Reading mutations in a minibinder against an Akkermansiaceae glycosyl transferase

The target is a glycosyl transferase from Akkermansiaceae, or possibly one domain of it: MVIRKLHYCWFGGTVPEAVSRNVQKWRECNPDFEVIEWNEGNSHVSTSSFGKRALKQKKWCFASDIARLQALVEEGGFYLDTDVELYRPLHELKVDDKRLVLGYMYDCALGTAFLYAPPQHPVLKALLALYEEVRPDCFPVNNTVFTDYFINEVPGFLLNGKAWRNDLVEVYPKEFFEQPALIRSRGFCFHHCCGSWMPERQDFFRMSPEASHWLRWLKRKVNTALSLRKNEFYPYYRAALRGVSLKKECMWRKDG

The starting design is a 64-residue minibinder: QESEERFKVLLAFLSEFITKMKKNNDDFFSNEEQLEERLEELEREFGLSEEEVDRVRKVIEKYF

Co-folded model of the target and the binder:
Amino acid sequence: MVIRKLHYCWFGGTVPEAVSRNVQKWRECNPDFEVIEWNEGNSHVSTSSFGKRALKQKKWCFASDIARLQALVEEGGFYLDTDVELYRPLHELKVDDKRLVLGYMYDCALGTAFLYAPPQHPVLKALLALYEEVRPDCFPVNNTVFTDYFINEVPGFLLNGKAWRNDLVEVYPKEFFEQPALIRSRGFCFHHCCGSWMPERQDFFRMSPEASHWLRWLKRKVNTALSLRKNEFYPYYRAALRGVSLKKECMWRKDG
Amino acid sequence: QESEERFKVLLAFLSEFITKMKKNNDDFFSNEEQLEERLEELEREFGLSEEEVDRVRKVIEKYF
């Protein structure tokens, strides 16, 4: 039976109206779900050394990286980034009481904008513990931390962009949760962010709010294809396409 | 050169999209007015030059 809790995080002030409007769409699509906001008032982020550093330095996205893991370990259920556009009711996703469910962001990198897990999931607990091993001068993005963990520690996992599962995890292709599917009903959601942090390419990758879905799909296909060869995980992806799993030294880690 | 690489990736995926539409008995455009609308959307969203728009038009026209 699916856990009908939907978590999101917001740190650093009042939730913007655009975020509240998007969350309201989630509530309308999932009327039987408990929607839970995690913020400075109710989160346990300060119990993490990484989380405490993030809060002190006002690095809200990194505080959220801890908060989402803590929320899922404590409560279970779904996590969504606040800029995720949800197409389908979450209860339509087939889940069980054992597996962490997530998707790829690129074919060579895991996404974290969508997560489902039962409470006390061993992979999420291991990821929380791994964040305590991050060097004090470092803030690795959570996609890197997740992808490093999966290639180094998840048995049988090949970083090849394809659907896959074992006893602990189920990984979906990038069009299910992170990138738009051409036919919306073949995915669940997609993550809106990205491109805007690259000013030199901003006009090429920027998407107008009025863009039709086929243009959103096309632009994201171009962006993900161009991003693939430049990604730090590309050599591991290339090896995985040949059935080889290479181990990766994690430069963000204290002993690395 | 990087600009040309990005443009060629765009053309490849656009061609794939048009091919999928034709397999579903759909048309990317039905008349010249709609073709120009599609080209304007592509130009706006990808920041295409006049030369790049002309190249996109040629690719699209190969399918019709």

The site on the target is largely helical, with Trp214, Leu215, Leu218, Lys219 and Val222 along one stretch, and loops contribute Leu182, Ile183, Ser208 and Ser212. The binder meets it with two helices and a loop. Throughout, residues numbered up to 64 are the binder's, and higher numbers are the target's.

Nothing here is measured in a laboratory: structures and outcomes alike are computed. Each variant is made from, and compared with, the best design so far, called the template.

What does E2D do to the starting design? Glu2, early in the first helix, has no lasting contact with the target. The mutation is predicted to be neutral, and the template stays. Asp2 makes no lasting contact either, so shortening this acid probably changes little that the target encounters.

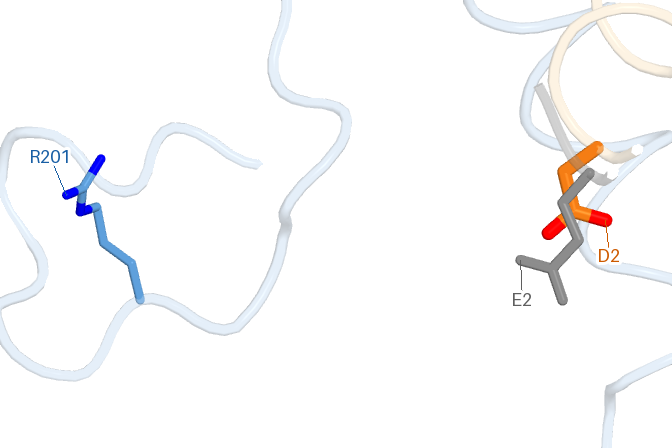
E2D is shown near the target's Arg201, with the old side chain gray, the new one orange and target residues blue, as in all the close-ups. In every panel, a dashed line is a polar contact in that particular model; the discussion ignores those that don't recur across predictions.

What happens when F17G removes an aromatic ring from the first helix? Phe17 rests against Leu182, Trp214 and Trp217. The mutation is predicted to improve binding, and this variant becomes the template. Gly17 only grazes Leu182 and Trp217, but Leu14 now reaches Leu218, while Lys20 and Met21 reach Leu182. The ring may have been propping its neighbors away from the target.

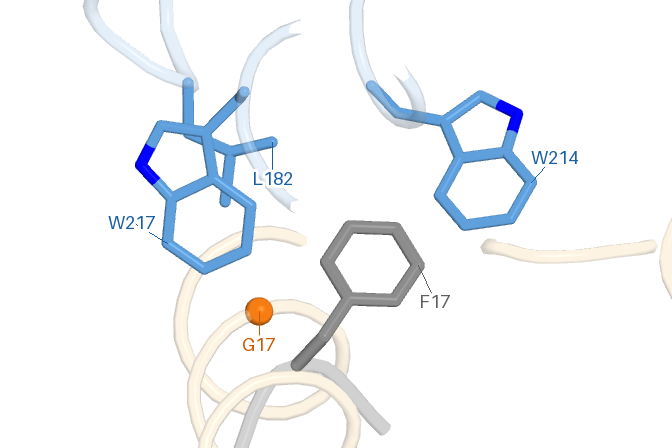
F17G is shown with the target's Leu182, Trp214 and Trp217.

How does a charge reversal, R38E, fare in the second helix? Arg38 lies against Trp214. The predicted effect is strongly negative. Glu38 still touches Trp214 and adds a hydrogen bond to Ser212, and Leu14, Phe29 and Glu41 find new contacts. However, Leu10 loses Leu218 and Val222, and Leu14 loses Leu218. A positive side chain may suit the tryptophan's electron-rich ring better, and the new contacts seem a poor trade for that leucine packing.

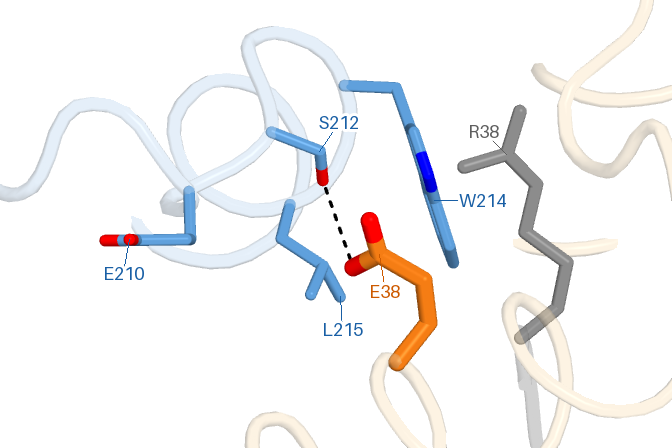
R38E is shown with the target's Glu210, Ser212, Trp214 and Leu215.

What about adding a hydroxyl with F13Y? Phe13 sits against Lys221, Val222 and Ala225. This is predicted to be neutral, so it is not kept. Tyr13 has the same partners, although Leu14 slips off Leu218 and Glu41 loses its hydrogen bond to Trp214. The shared ring probably does the work here.

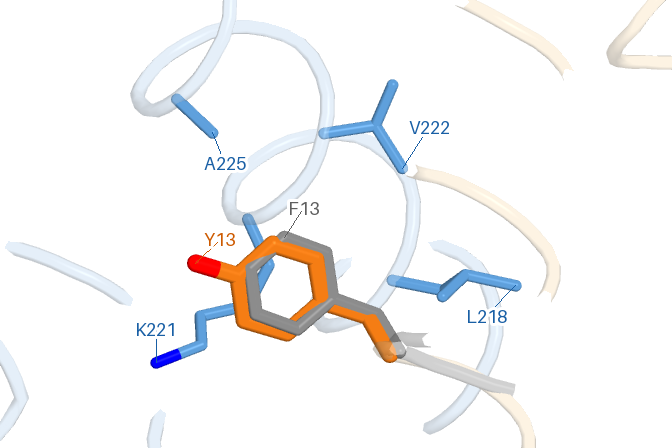
F13Y is shown with the target's Leu218, Lys221, Val222 and Ala225.

How does R38K compare with the template, where Arg38 leans on Trp214? Predicted binding is about the same, and arginine stays. Lys38 also leans on Trp214. Glu41 gains a hydrogen bond to the Ser212 backbone and a contact with Leu215, while Leu10 loses Leu218 and Val222. A long, positive side chain seems to be what counts at position 38. Since Leu10 loosens here too, that change alone cannot explain the glutamate result.

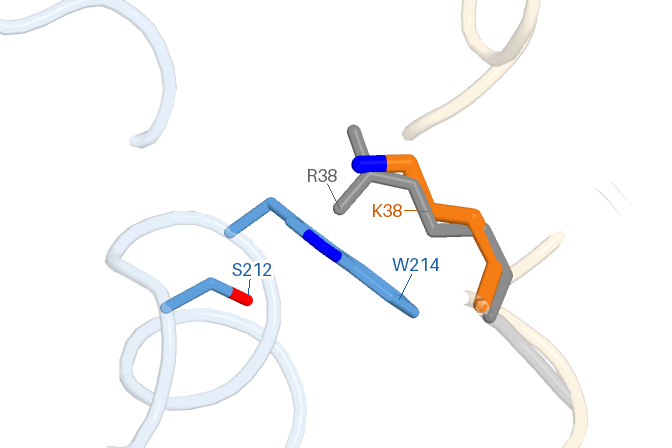
R38K is shown with the target's Ser212 and Trp214.

What follows from L10E, which puts an acid in the first helix? Leu10 nestles against Leu218 and Val222. The mutation is predicted to impair binding severely. The model cannot place the binder with confidence, so there are no new contacts to read. A likely reason is that a carboxylate would have to shed water beside hydrophobic residues that offer nothing in return.

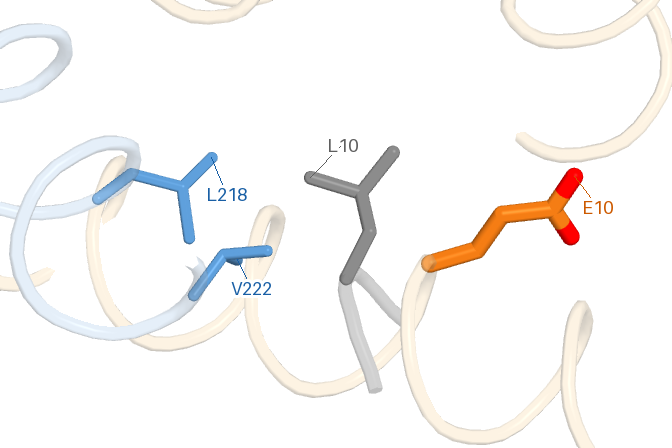
L10E, laid onto the template's pose, is shown with the target's Leu218 and Val222.

What does a hydroxyl do in the second helix, with F46Y? Phe46 touches Leu215, Leu218, Lys219 and Val222. This variant is predicted to weaken binding greatly. The binder shifts, Tyr46 keeps only Lys219, and Glu45 loses hydrogen bonds to Ser208 and Lys219. Unlike position 13, this spot appears too snug or too nonpolar for a hydroxyl.

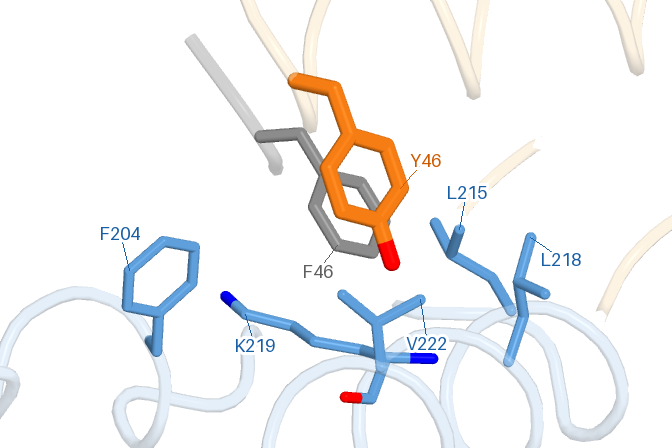
F46Y is shown with the target's Phe204, Leu215, Leu218, Lys219 and Val222.

How does the interface respond to E41H? Glu41 forms hydrogen bonds with Ser212 and Trp214 and also rests on the latter. The mutation is expected to hurt. His41 merely brushes Leu215, and Phe46 loses its contact with that leucine, though Glu45 gains a salt bridge to Lys219. The short, stiff histidine seems to supply neither the hydrogen bonds nor useful packing in their place.

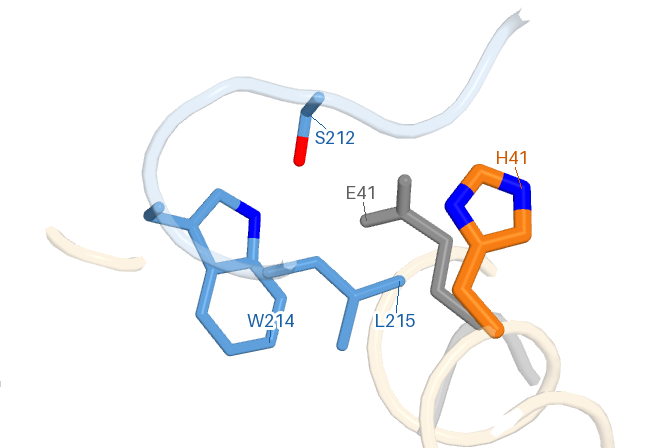
E41H is shown with the target's Ser212, Trp214 and Leu215.

What comes of lengthening an amide by one carbon, with N24Q? Asn24, in the first helix, touches Ile183. The change is predicted to be deleterious. Gln24 touches the same residue, so the contacts leave this result unexplained.

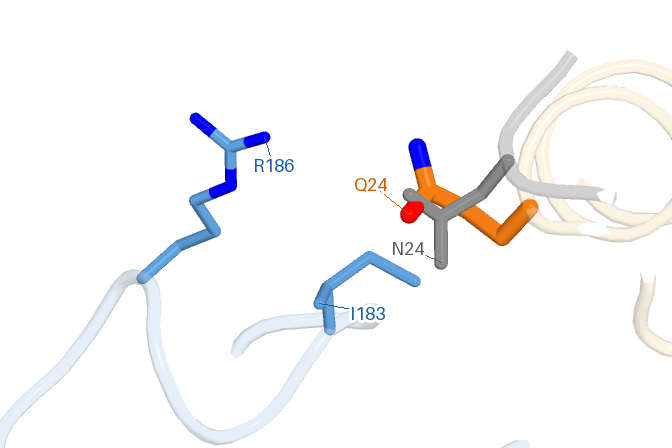
N24Q is shown with the target's Ile183 and Arg186.

What happens with E45K in the second helix? Glu45 forms hydrogen bonds with the side chain and backbone of Ser208, lies against Leu215, and bonds to Lys219 through its own backbone. The mutation is predicted to be highly deleterious, and no reliable binding arrangement emerges. Lysine cannot accept hydrogen bonds as the carboxylate does, and it would probably be repelled by the target's Lys219 and Arg206.

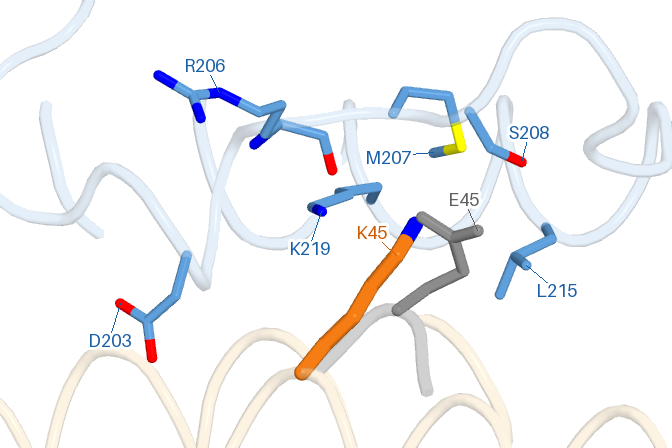
E45K, laid onto the template's pose, is shown with the target's Asp203, Arg206, Met207, Ser208, Leu215 and Lys219.

What does M21F bring to the first helix? Met21 rests on Leu182. The predicted effect is negative. Phe21 reaches Ile183 and Trp214 as well as Leu182, and Glu45 gains a salt bridge to Lys219, so the contacts do not account for the decline. Perhaps a rigid ring fits less comfortably than flexible methionine.

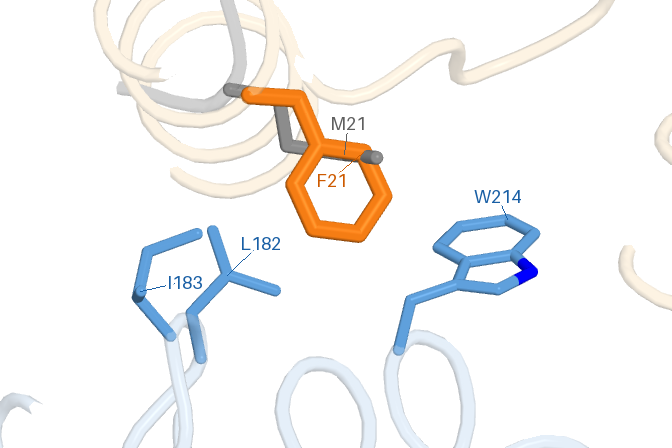
M21F is shown with the target's Leu182, Ile183 and Trp214.

And the adjacent position, with K20V? Lys20 also lies against Leu182. This mutation is predicted to strengthen binding, and the variant, carrying F17G + K20V, becomes the template. Val20 touches both Leu182 and Ile183. A compact hydrophobic side chain plausibly matches these loop residues better, and removing a positive charge near Arg186 may also contribute.

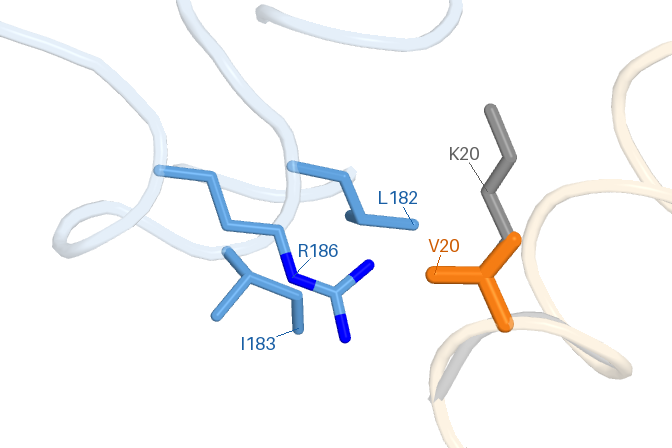
K20V is shown with the target's Leu182, Ile183 and Arg186.

What is the effect of trimming a side chain with L14A? Leu14, in the first helix, meets Leu218. It is expected to hurt a great deal. Ala14 hardly reaches Leu218, Leu10 loses Leu218 and Val222, and Arg38 loses Trp214. The leucine seems to fill space that helps seat the surrounding interface.

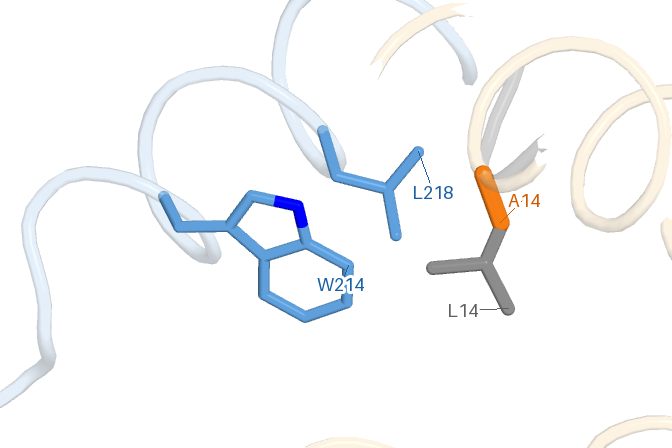
L14A is shown with the target's Trp214 and Leu218.

How does a nonpolar replacement, E41M, fare? In this template, Glu41 forms hydrogen bonds with Ser212 and Trp214 and touches Leu215. The mutation is predicted to be neutral and is not carried forward. Met41 gives up the hydrogen bonds but stays on Leu215, and Asn24 gains a hydrogen bond to Arg186. Those bonds from position 41 therefore look dispensable, perhaps provided a flexible chain packs there, as histidine barely does.

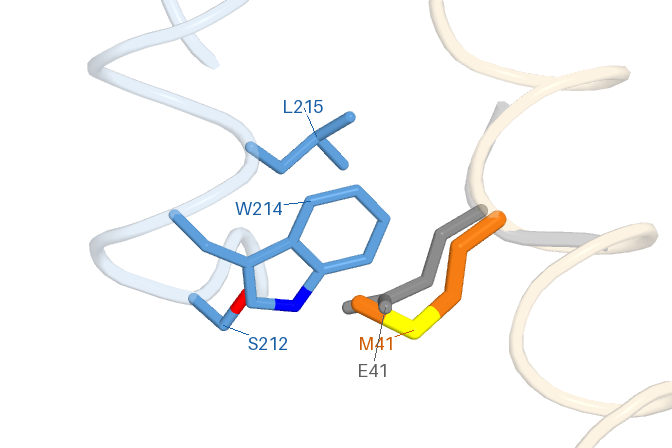
E41M is shown with the target's Ser212, Trp214 and Leu215.

What does R38E do now that the template carries Val20? Arg38 still lies against Trp214. The mutation is predicted to impair binding, though less sharply than before. Glu38 touches Trp214 and bonds to it and Ser212, while Glu41 loses those same hydrogen bonds and Leu42 gains Leu215. The two acids appear to compete for partners, and the result again suggests a preference for positive charge at position 38.

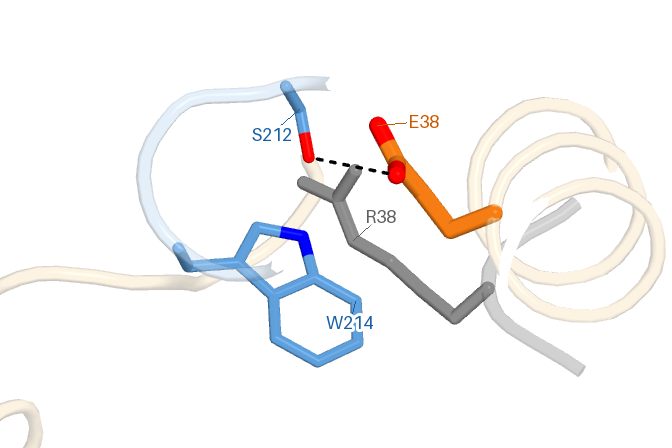
R38E is shown with the target's Ser212 and Trp214.

What about M21Q, a polar side chain of similar length? Met21 is in contact with Leu182. The variant is predicted to weaken binding. Gln21 keeps that contact, but Leu10 loses Leu218. An amide is probably a poorer partner for leucine, and together with the phenylalanine result this suggests that position 21 prefers a chain both flexible and nonpolar.

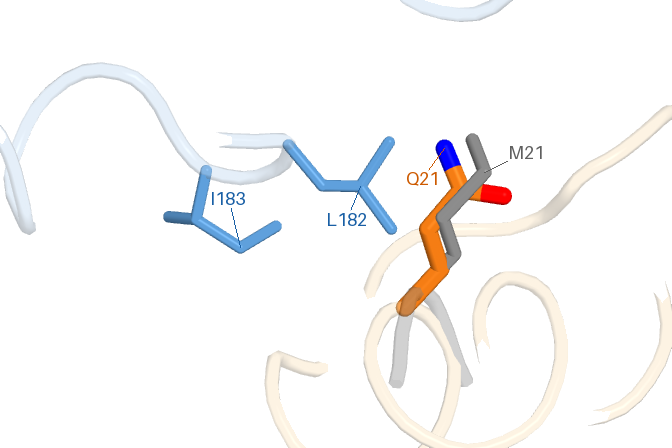
M21Q is shown with the target's Leu182 and Ile183.

What happens when L14G removes the side chain that meets Leu218? The predicted effect is strongly negative. Gly14 only skims Trp214 and Leu218. Met21 gains Trp214 and Leu42 gains Leu215, but Arg38 leaves Trp214, and Glu41 loses its hydrogen bonds to Ser212 and Trp214. Glycine can loosen a helix, but since alanine also fares badly, missing hydrophobic bulk is the likelier cause.

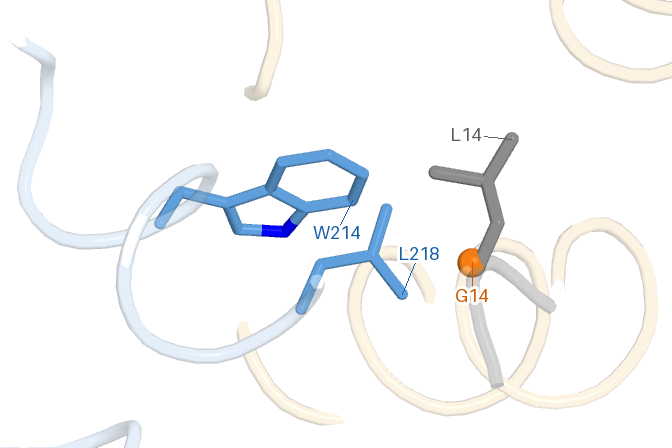
L14G is shown with the target's Trp214 and Leu218.

The best design overall carries F17G + K20V. It is predicted to bind far better than the start, with a confidently modelled interface: QESEERFKVLLAFLSEGITVMKKNNDDFFSNEEQLEERLEELEREFGLSEEEVDRVRKVIEKYF

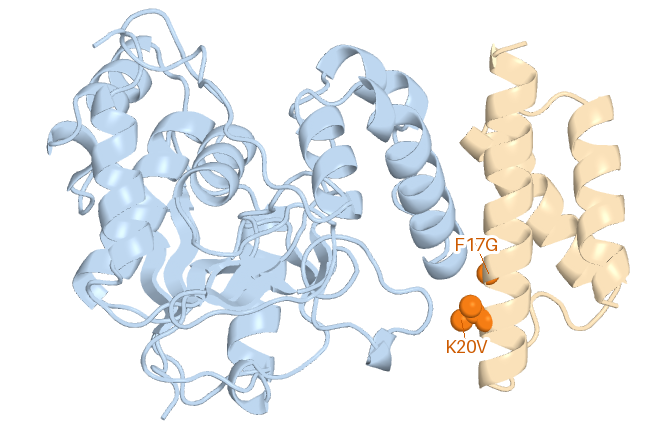
The whole final complex is shown with the target pale blue, the binder pale orange and the side chains that differ from the start as orange spheres.

What, then, does this target want from a binder? The predictions favor a hydrophobic center over the target's Leu218 and Val222, built from the binder's Leu10, Leu14 and Phe46. They argue against an acid at position 10, a small residue at 14 and a hydroxyl at 46. Position 13, against Lys221, Val222 and Ala225, accepts either phenylalanine or tyrosine.

Near the target's Leu182 and Ile183, the predictions favor modest side chains: glycine over phenylalanine at position 17, valine over lysine at 20, methionine over phenylalanine or glutamine at 21, and asparagine over glutamine at 24.

On the second helix, they favor arginine or lysine against Trp214 at position 38, and glutamate at 45, where it bonds to Ser208 and pairs with Lys219. Reversing either charge is best avoided. Position 41 accepts glutamate or methionine more readily than histidine. Across the site, added contacts are no guarantee of better predicted binding, so each side chain should also be judged by how it lets its neighbors settle on the target.